# Single-residue swaps in a minibinder against a Microgenomates nucleotidyltransferase

The target was a nucleotidyltransferase from the Microgenomates group.

Target sequence: MIKSAENKLTLKKIRDIISKEKGVLSRKFGVTKLGIFGSYVFGDYKNDSDVDILVEYNKKLSLFDFVDAEEYLSKKIGKKVDLVSKNSLKKYIKSDILGSAIYV

Starting binder sequence: GPLTPEEQKAKDLKLLPKAFDKLQRRAKRVEDNPSSESEKEYREFVIQFALFALKIMKKPEKAPAVIAEIKSKTTAQGLLDVAERLKNEAFQ

Structure prediction before any mutation:
Amino acid sequence: MIKSAENKLTLKKIRDIISKEKGVLSRKFGVTKLGIFGSYVFGDYKNDSDVDILVEYNKKLSLFDFVDAEEYLSKKIGKKVDLVSKNSLKKYIKSDILGSAIYV
Amino acid sequence: GPLTPEEQKAKDLKLLPKAFDKLQRRAKRVEDNPSSESEKEYREFVIQFALFALKIMKKPEKAPAVIAEIKSKTTAQGLLDVAERLKNEAFQ
Repeated sequence: MIKSAENKLTLKKIRDIISKEKGVLSRKFGVTKLGIFGSYVFGDYKNDSDVDILVEYNKKLSLFDFVDAEEYLSKKIGKKVDLVSKNSLKKYIKSDILGSAIYV
Repeated sequence: GPLTPEEQKAKDLKLLPKAFDKLQRRAKRVEDNPSSESEKEYREFVIQFALFALKIMKKPEKAPAVIAEIKSKTTAQGLLDVAERLKNEAFQ
């Protein structure tokens, strides 16, 4: 109960931060959709766990674009971010992630 | 104001390990869930990393040989090994 409430508050805080940044991410990186998945959704994260964010975008992104976007969001969230392209997921993993992702 | 050459190199050297960390994380996802699209994108990222490392080392003339080496690799780990070598050389 207390652990579940802490998990929901942490996820809400991360979601709210990312929501505020959608405009910047859209303009700078062409991001069109963002979703939180992985340990922060399931509540099995550690203090130093990456925040896994599923991303869709409308232009080709370089390695350094991903690093820049990750660093930008990491500074805002205060946690390490791992941006994962939706298009790079295998079909069966994609189904599990899409079913549990919390979209912003 | 514009960065001096020394300030620019220091900035680039801070970025290099962050970019390498991204390559490490992506290699694991490619190895766990390979596809022709993900492998092609990963190779492109490794080429981008390599050109950046060569820029830091001021050795752009080595780009054709390094790109050929990258194109000869058949695994994500092989690609990552090239990136790691160049990262280490850039920090010398």

Every binding verdict came from a predicted interface, so structures and outcomes alike were computed, not measured.

Step 1. Given Y to H at position 42, the binder was predicted to bind the target better. Neither side chain at this helix 2 position kept up any contact with the target, and elsewhere binder E44 lost its salt bridge to target K60. The contacts did not explain the gain. H42 was carried forward in the running best.

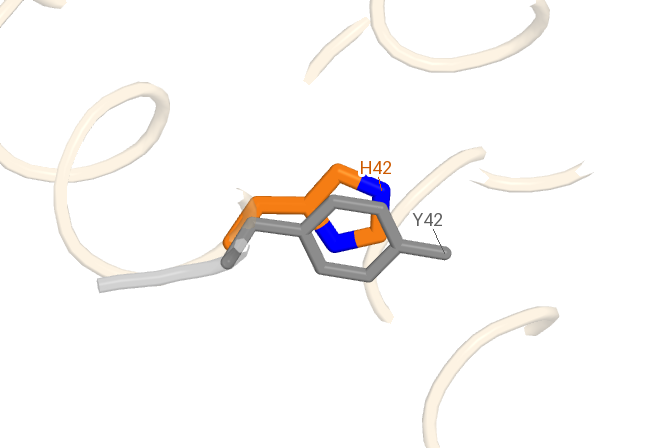
Y to H at binder position 42, with the old side chain gray and the new one orange; target residues, blue in close-ups, are too distant to be drawn. Here and below, any dashes link polar atoms that lie close in one sampled model; the discussion ignores those that don't recur across predictions.

Step 2. The predicted binding verdict on F to L at position 45 of the binder was steady. In helix 2, F45 had rested against target S62, L63 and F66, whereas the smaller leucine reached only L63. Elsewhere, binder P34 gained a backbone hydrogen bond to target Y92, and binder S35 and E37 settled against target Y92 and S88 respectively, while binder K22 left target V67. The gains may have offset the losses. The running best kept F45.

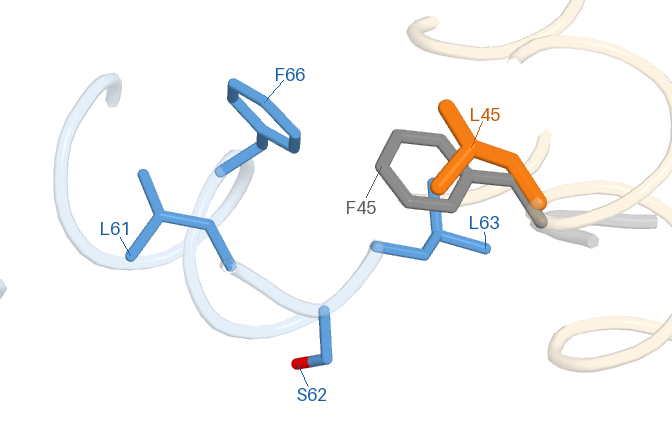
F to L at binder position 45, with target L61, S62, L63 and F66.

Step 3. Against the running best, E to F at position 41 won on predicted binding. The helix 2 glutamate had only grazed target Y57, S85 and S88. The phenylalanine packed against target F66, S85, N87 and S88, and a hydrogen bond formed between the backbones of binder S38 and target S88. An aromatic ring probably suited this site because it could cover F66 and its uncharged neighbors without the cost of burying a carboxylate. F41 joined H42 in the running best.

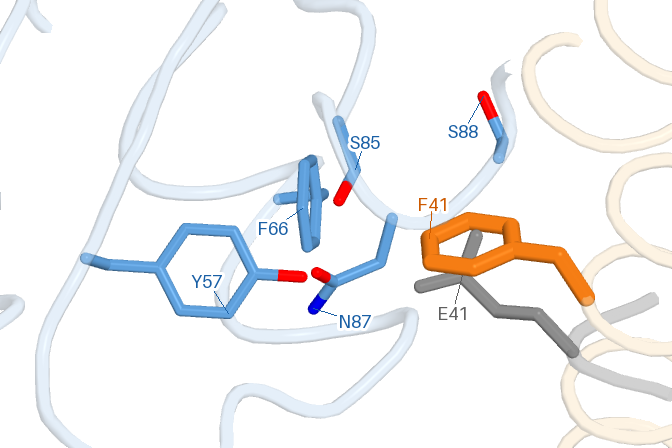
E to F at binder position 41, with target Y57, F66, S85, N87 and S88.

Step 4. With R to Y at position 29, the binder was expected to bind far worse. From helix 1, R29 had formed salt bridges with target D52 and D82 while lying against target F37 and V84. The tyrosine merely brushed target L89. Binder S35 also came away from target K90, and binder S38 lost its backbone hydrogen bond to target S88. A neutral, rigid ring apparently could not replace a flexible cation beside these aspartates, and R29 was retained.

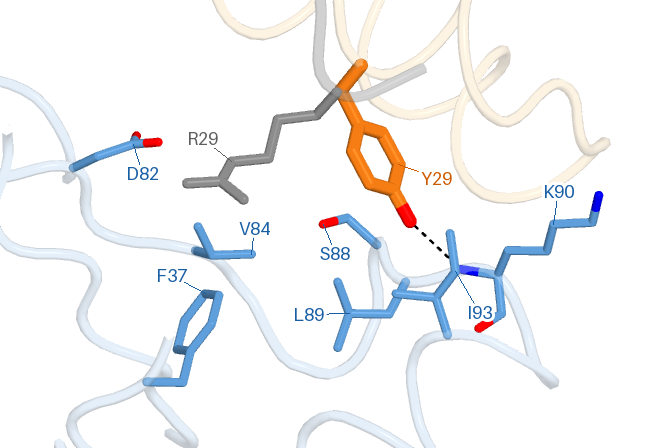
R to Y at binder position 29, with target F37, D82, V84, S88, L89, K90 and I93.

Step 5. For F to Q at position 45 of the binder, the computed verdict was sharply worsened binding. The variant could not be placed on the target with confidence, so its contacts were unknown. F45 had covered target S62, L63 and F66, and a polar amide was presumably a poor partner for that largely hydrophobic patch. The swap was dropped.

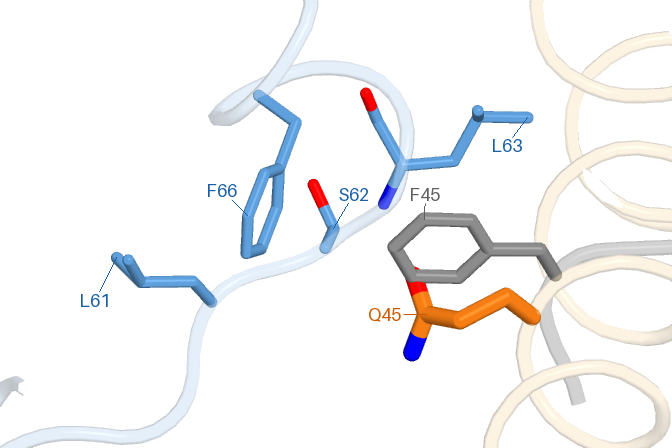
F to Q at binder position 45, with the variant laid onto the earlier design's pose beside target L61, S62, L63 and F66.

Step 6. Compared with the running best, K to E at position 18 lost heavily on modelled binding. The helix 1 lysine had lain against target E71 and formed a salt bridge with it. The glutamate put a negative charge next to that same carboxylate, and the binder shifted on the target. Turning attraction into repulsion was the likely cause. K18 stayed.

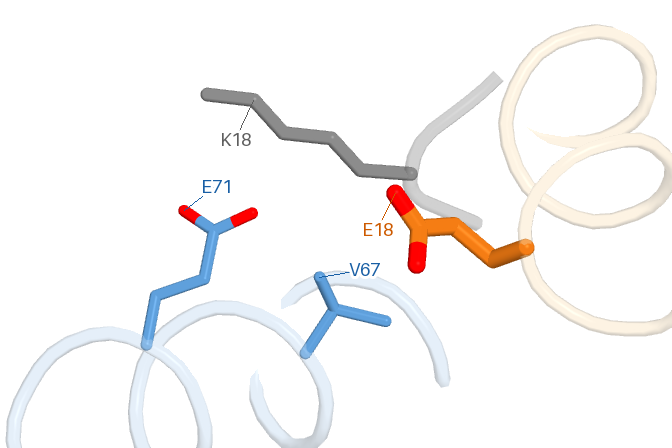
K to E at binder position 18, with target V67 and E71.

Step 7. Given R to A at position 26, the binder was predicted to bind about as well as before. R26, in helix 1, had only skimmed target V84 and S88, and the alanine made no lasting contact. Unlike binder K18 and R29, this arginine had no acidic partner on the target, which may be why it was dispensable. The running best was unchanged.

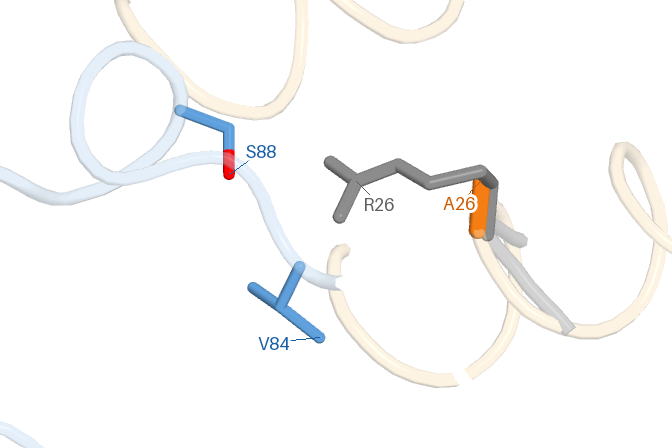
R to A at binder position 26, with target V84 and S88.

Step 8. The verdict on A to Q at position 19 of the binder was a large fall in predicted binding. The helix 1 alanine had sat against target L63 and F64, and no reliable arrangement of the complex emerged with glutamine. A methyl group lets a helix approach a hydrophobic surface closely, so the longer, polar side chain probably lacked room. A19 was kept.

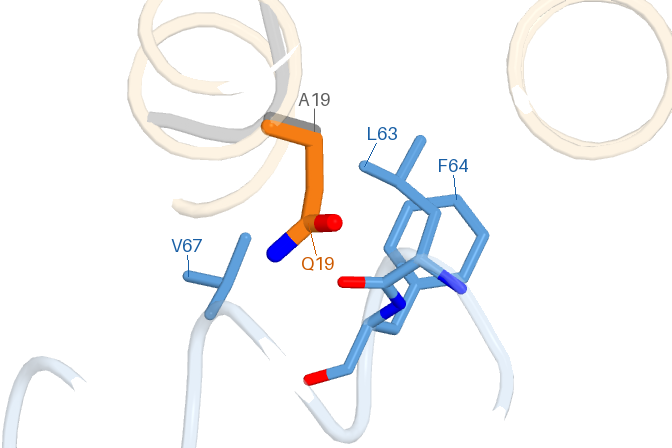
A to Q at binder position 19, with the variant laid onto the earlier design's pose beside target L63, F64 and V67.

Step 9. Against the running best, L to T at position 23 lost by a wide margin on computed binding. L23, in helix 1, had touched target L63, as had binder A19, K22, F45 and F49. The threonine variant's placement was uncertain. Being shorter, more polar and less favorable in a helix, threonine may have left a gap in the packing around target L63. The swap was not carried forward.

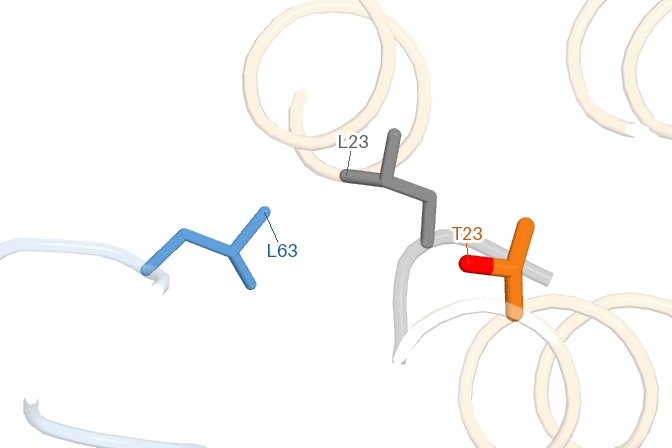
L to T at binder position 23, with target L63.

Step 10. With E to F at position 39, the binder was expected to bind worse. Neither residue at this helix 2 position engaged the target steadily. Elsewhere, binder R25 gained packing against target D82, and binder R29 gained a backbone hydrogen bond with target K90. Meanwhile binder S35 lost contact with K90, and the hydrogen bond from binder S38 to target S88 disappeared. These mixed, indirect changes gave no clear explanation. E39 remained.

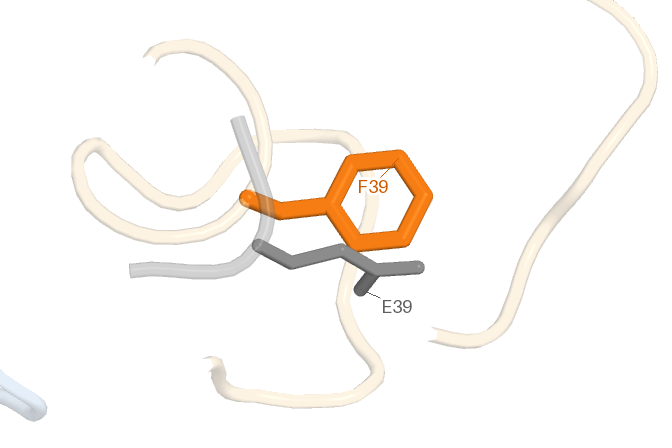
E to F at binder position 39, with no target residue close enough to be drawn.

Step 11. For L to F at position 23 of the binder, the modelled verdict was much worse binding. The leucine had packed against target L63, but the phenylalanine variant gave no trustworthy view of its contacts. The ring was hydrophobic, yet may have been too bulky. Together with the threonine result, this suggested that size and shape mattered at this helix 1 site. L23 was retained.

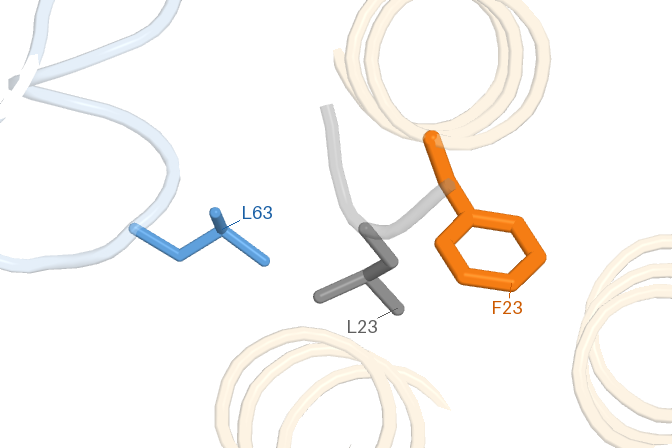
L to F at binder position 23, with target L63.

Step 12. Set against the running best, R to N at position 25 lost badly on predicted binding. R25 had reached from helix 1 to form salt bridges with target E70 and D82. How the variant sat on the target was unresolved, but a short, neutral asparagine could not supply those charge pairs, which probably accounted for the decline. The running best kept R25.

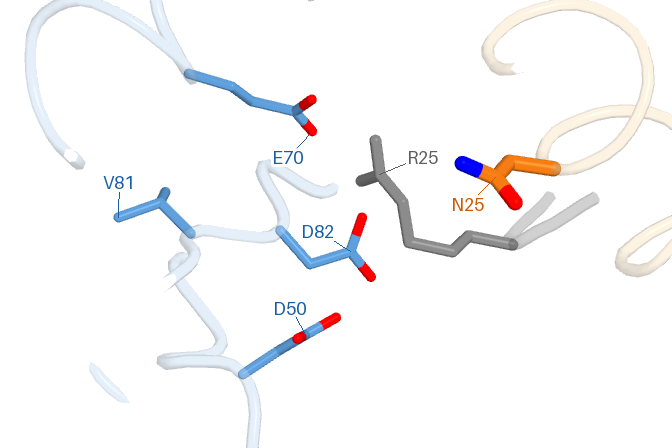
R to N at binder position 25, with the variant laid onto the earlier design's pose beside target D50, E70, V81 and D82.

Step 13. Given F to M at position 45, the binder was predicted to bind far worse. It took up a different pose, in which the methionine made only glancing contact with target F37, V84 and L89 in place of the ring's packing against target S62, L63 and F66. Hydrophobic character alone seemed insufficient, perhaps because a flexible chain located helix 2 less firmly than a flat ring. The swap was discarded.

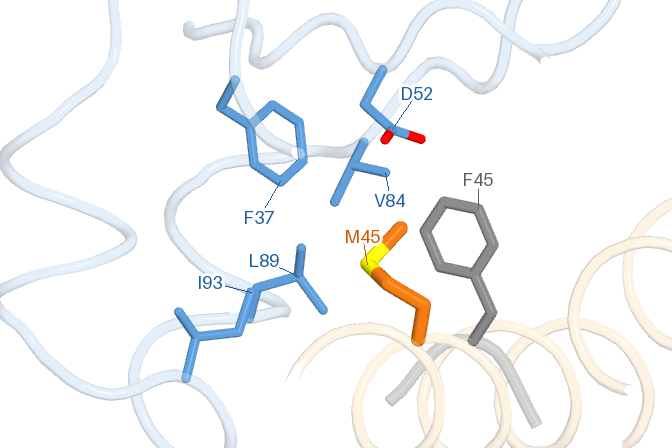
F to M at binder position 45, with the old binder laid onto the new pose beside target F37, D52, V84, L89 and I93.

Step 14. The computed verdict on F to L at position 45, now in a binder carrying F41, was worsened binding. As in step 2, the leucine held on to target L63 and gave up target S62 and F66, but this time no new contacts appeared elsewhere. That lack of compensation may explain why a swap that had tied in one background lost in another. F45 stayed.

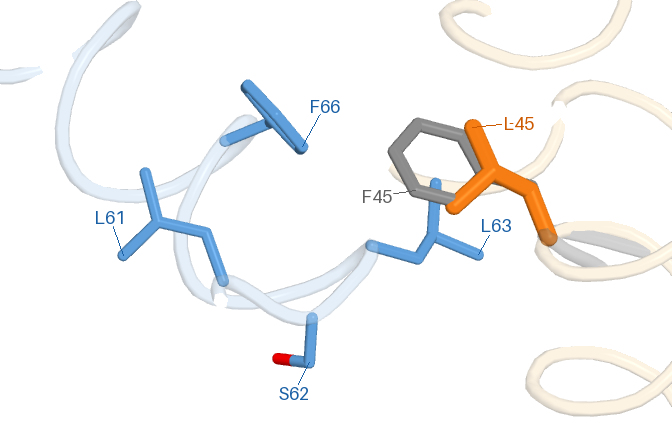
F to L at binder position 45, with target L61, S62, L63 and F66.

Step 15. Against the running best, F to K at position 45 lost heavily on modelled binding. The binder adopted another pose, with the lysine forming a salt bridge to target D82 and lying against target V84. The patch that F45 had covered, target S62, L63 and F66, probably could not accommodate a charge, and the new salt bridge apparently did not make up for leaving it. The running best again kept F45.

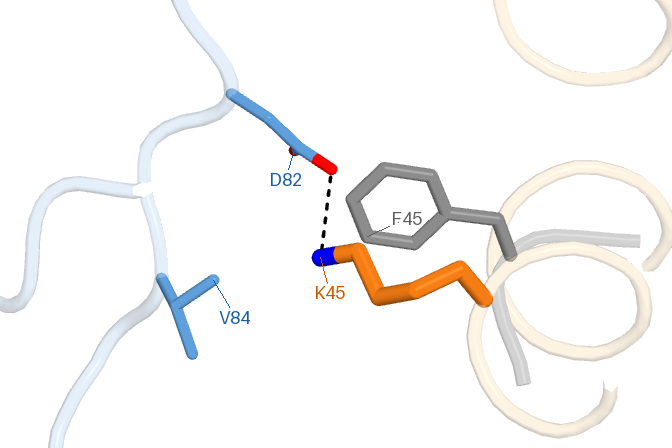
F to K at binder position 45, with the old binder laid onto the new pose beside target D82 and V84.

Step 16. With K to E at position 22, the binder was expected to bind far worse. This helix 1 lysine had stretched across target L63, F66, V67 and E70, formed salt bridges with target E70 and D82, and hydrogen-bonded to the backbone of target L83. The glutamate still touched L63 and V67 but brought its negative charge close to E70 and D82. The links from binder R29 to target D52, binder S38 to target S88 and binder F41 to target F66 were also lost, suggesting that the repulsion disturbed the wider interface. K22 was retained.

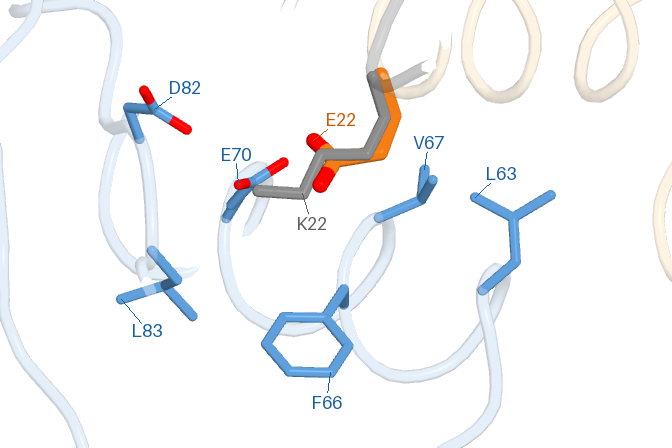
K to E at binder position 22, with target L63, F66, V67, E70, D82 and L83.

Step 17. For L to F at position 15 of the binder, the predicted verdict was greatly worsened binding. The helix 1 leucine had rested on target F64, and the phenylalanine reached target V67 and D68 as well. However, binder A19 parted from target F64, binder L23 parted from target L63, and binder S38 lost its hydrogen bond to target S88. The larger ring may have propped the helix away from the surface, gaining local contact at its neighbors' expense. L15 was kept.

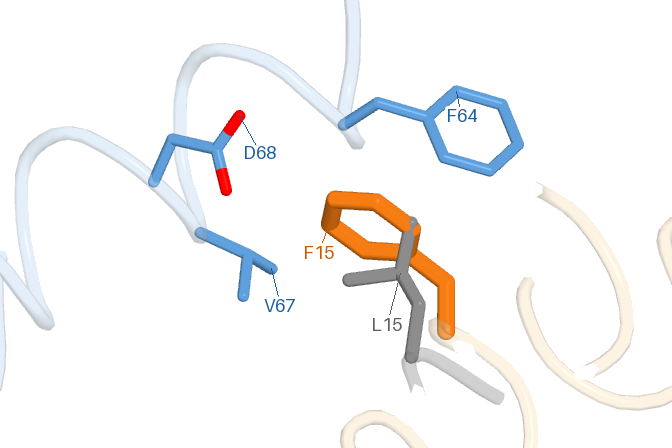
L to F at binder position 15, with target F64, V67 and D68.

The best design overall carried Y to H at position 42 and E to F at position 41. It was predicted to bind better than the starting design, and its interface was modelled with confidence.

Final binder sequence: GPLTPEEQKAKDLKLLPKAFDKLQRRAKRVEDNPSSESEKFHREFVIQFALFALKIMKKPEKAPAVIAEIKSKTTAQGLLDVAERLKNEAFQ

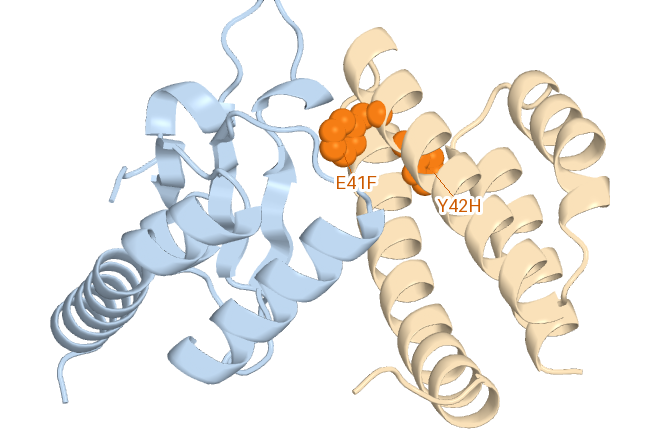
The whole final complex, with the target pale blue, the binder pale orange and the side chains that differ from the start, H42 and F41, as orange spheres.

The predictions favored a binder that met the target's acidic residues with long, positively charged side chains from helix 1. Binder K18 paired with target E71, binder K22 and R25 with target E70 and D82, and binder R29 with target D52 and D82. Reversing the charge at 18 or 22, or placing the tested neutral residues at 25 or 29, was very costly, whereas the unpaired binder R26 tolerated alanine.

They also favored closely fitted nonpolar side chains over target L63, F64 and F66: leucine at binder positions 15 and 23, a small alanine at 19, and phenylalanine at 41 and 45. Binder Q48, F49 and F52 contacted the same region but were never varied, and H42 was favored for no visible reason. The changes to avoid, by these predictions, were added bulk at 15, 19 or 23, polar residues at 19, 23 or 45, and phenylalanine at the non-contacting position 39. Nothing tried at 45 improved on its aromatic ring. The one predicted gain traceable to direct contact came from placing a ring at 41, where the original side chain had scarcely reached the target.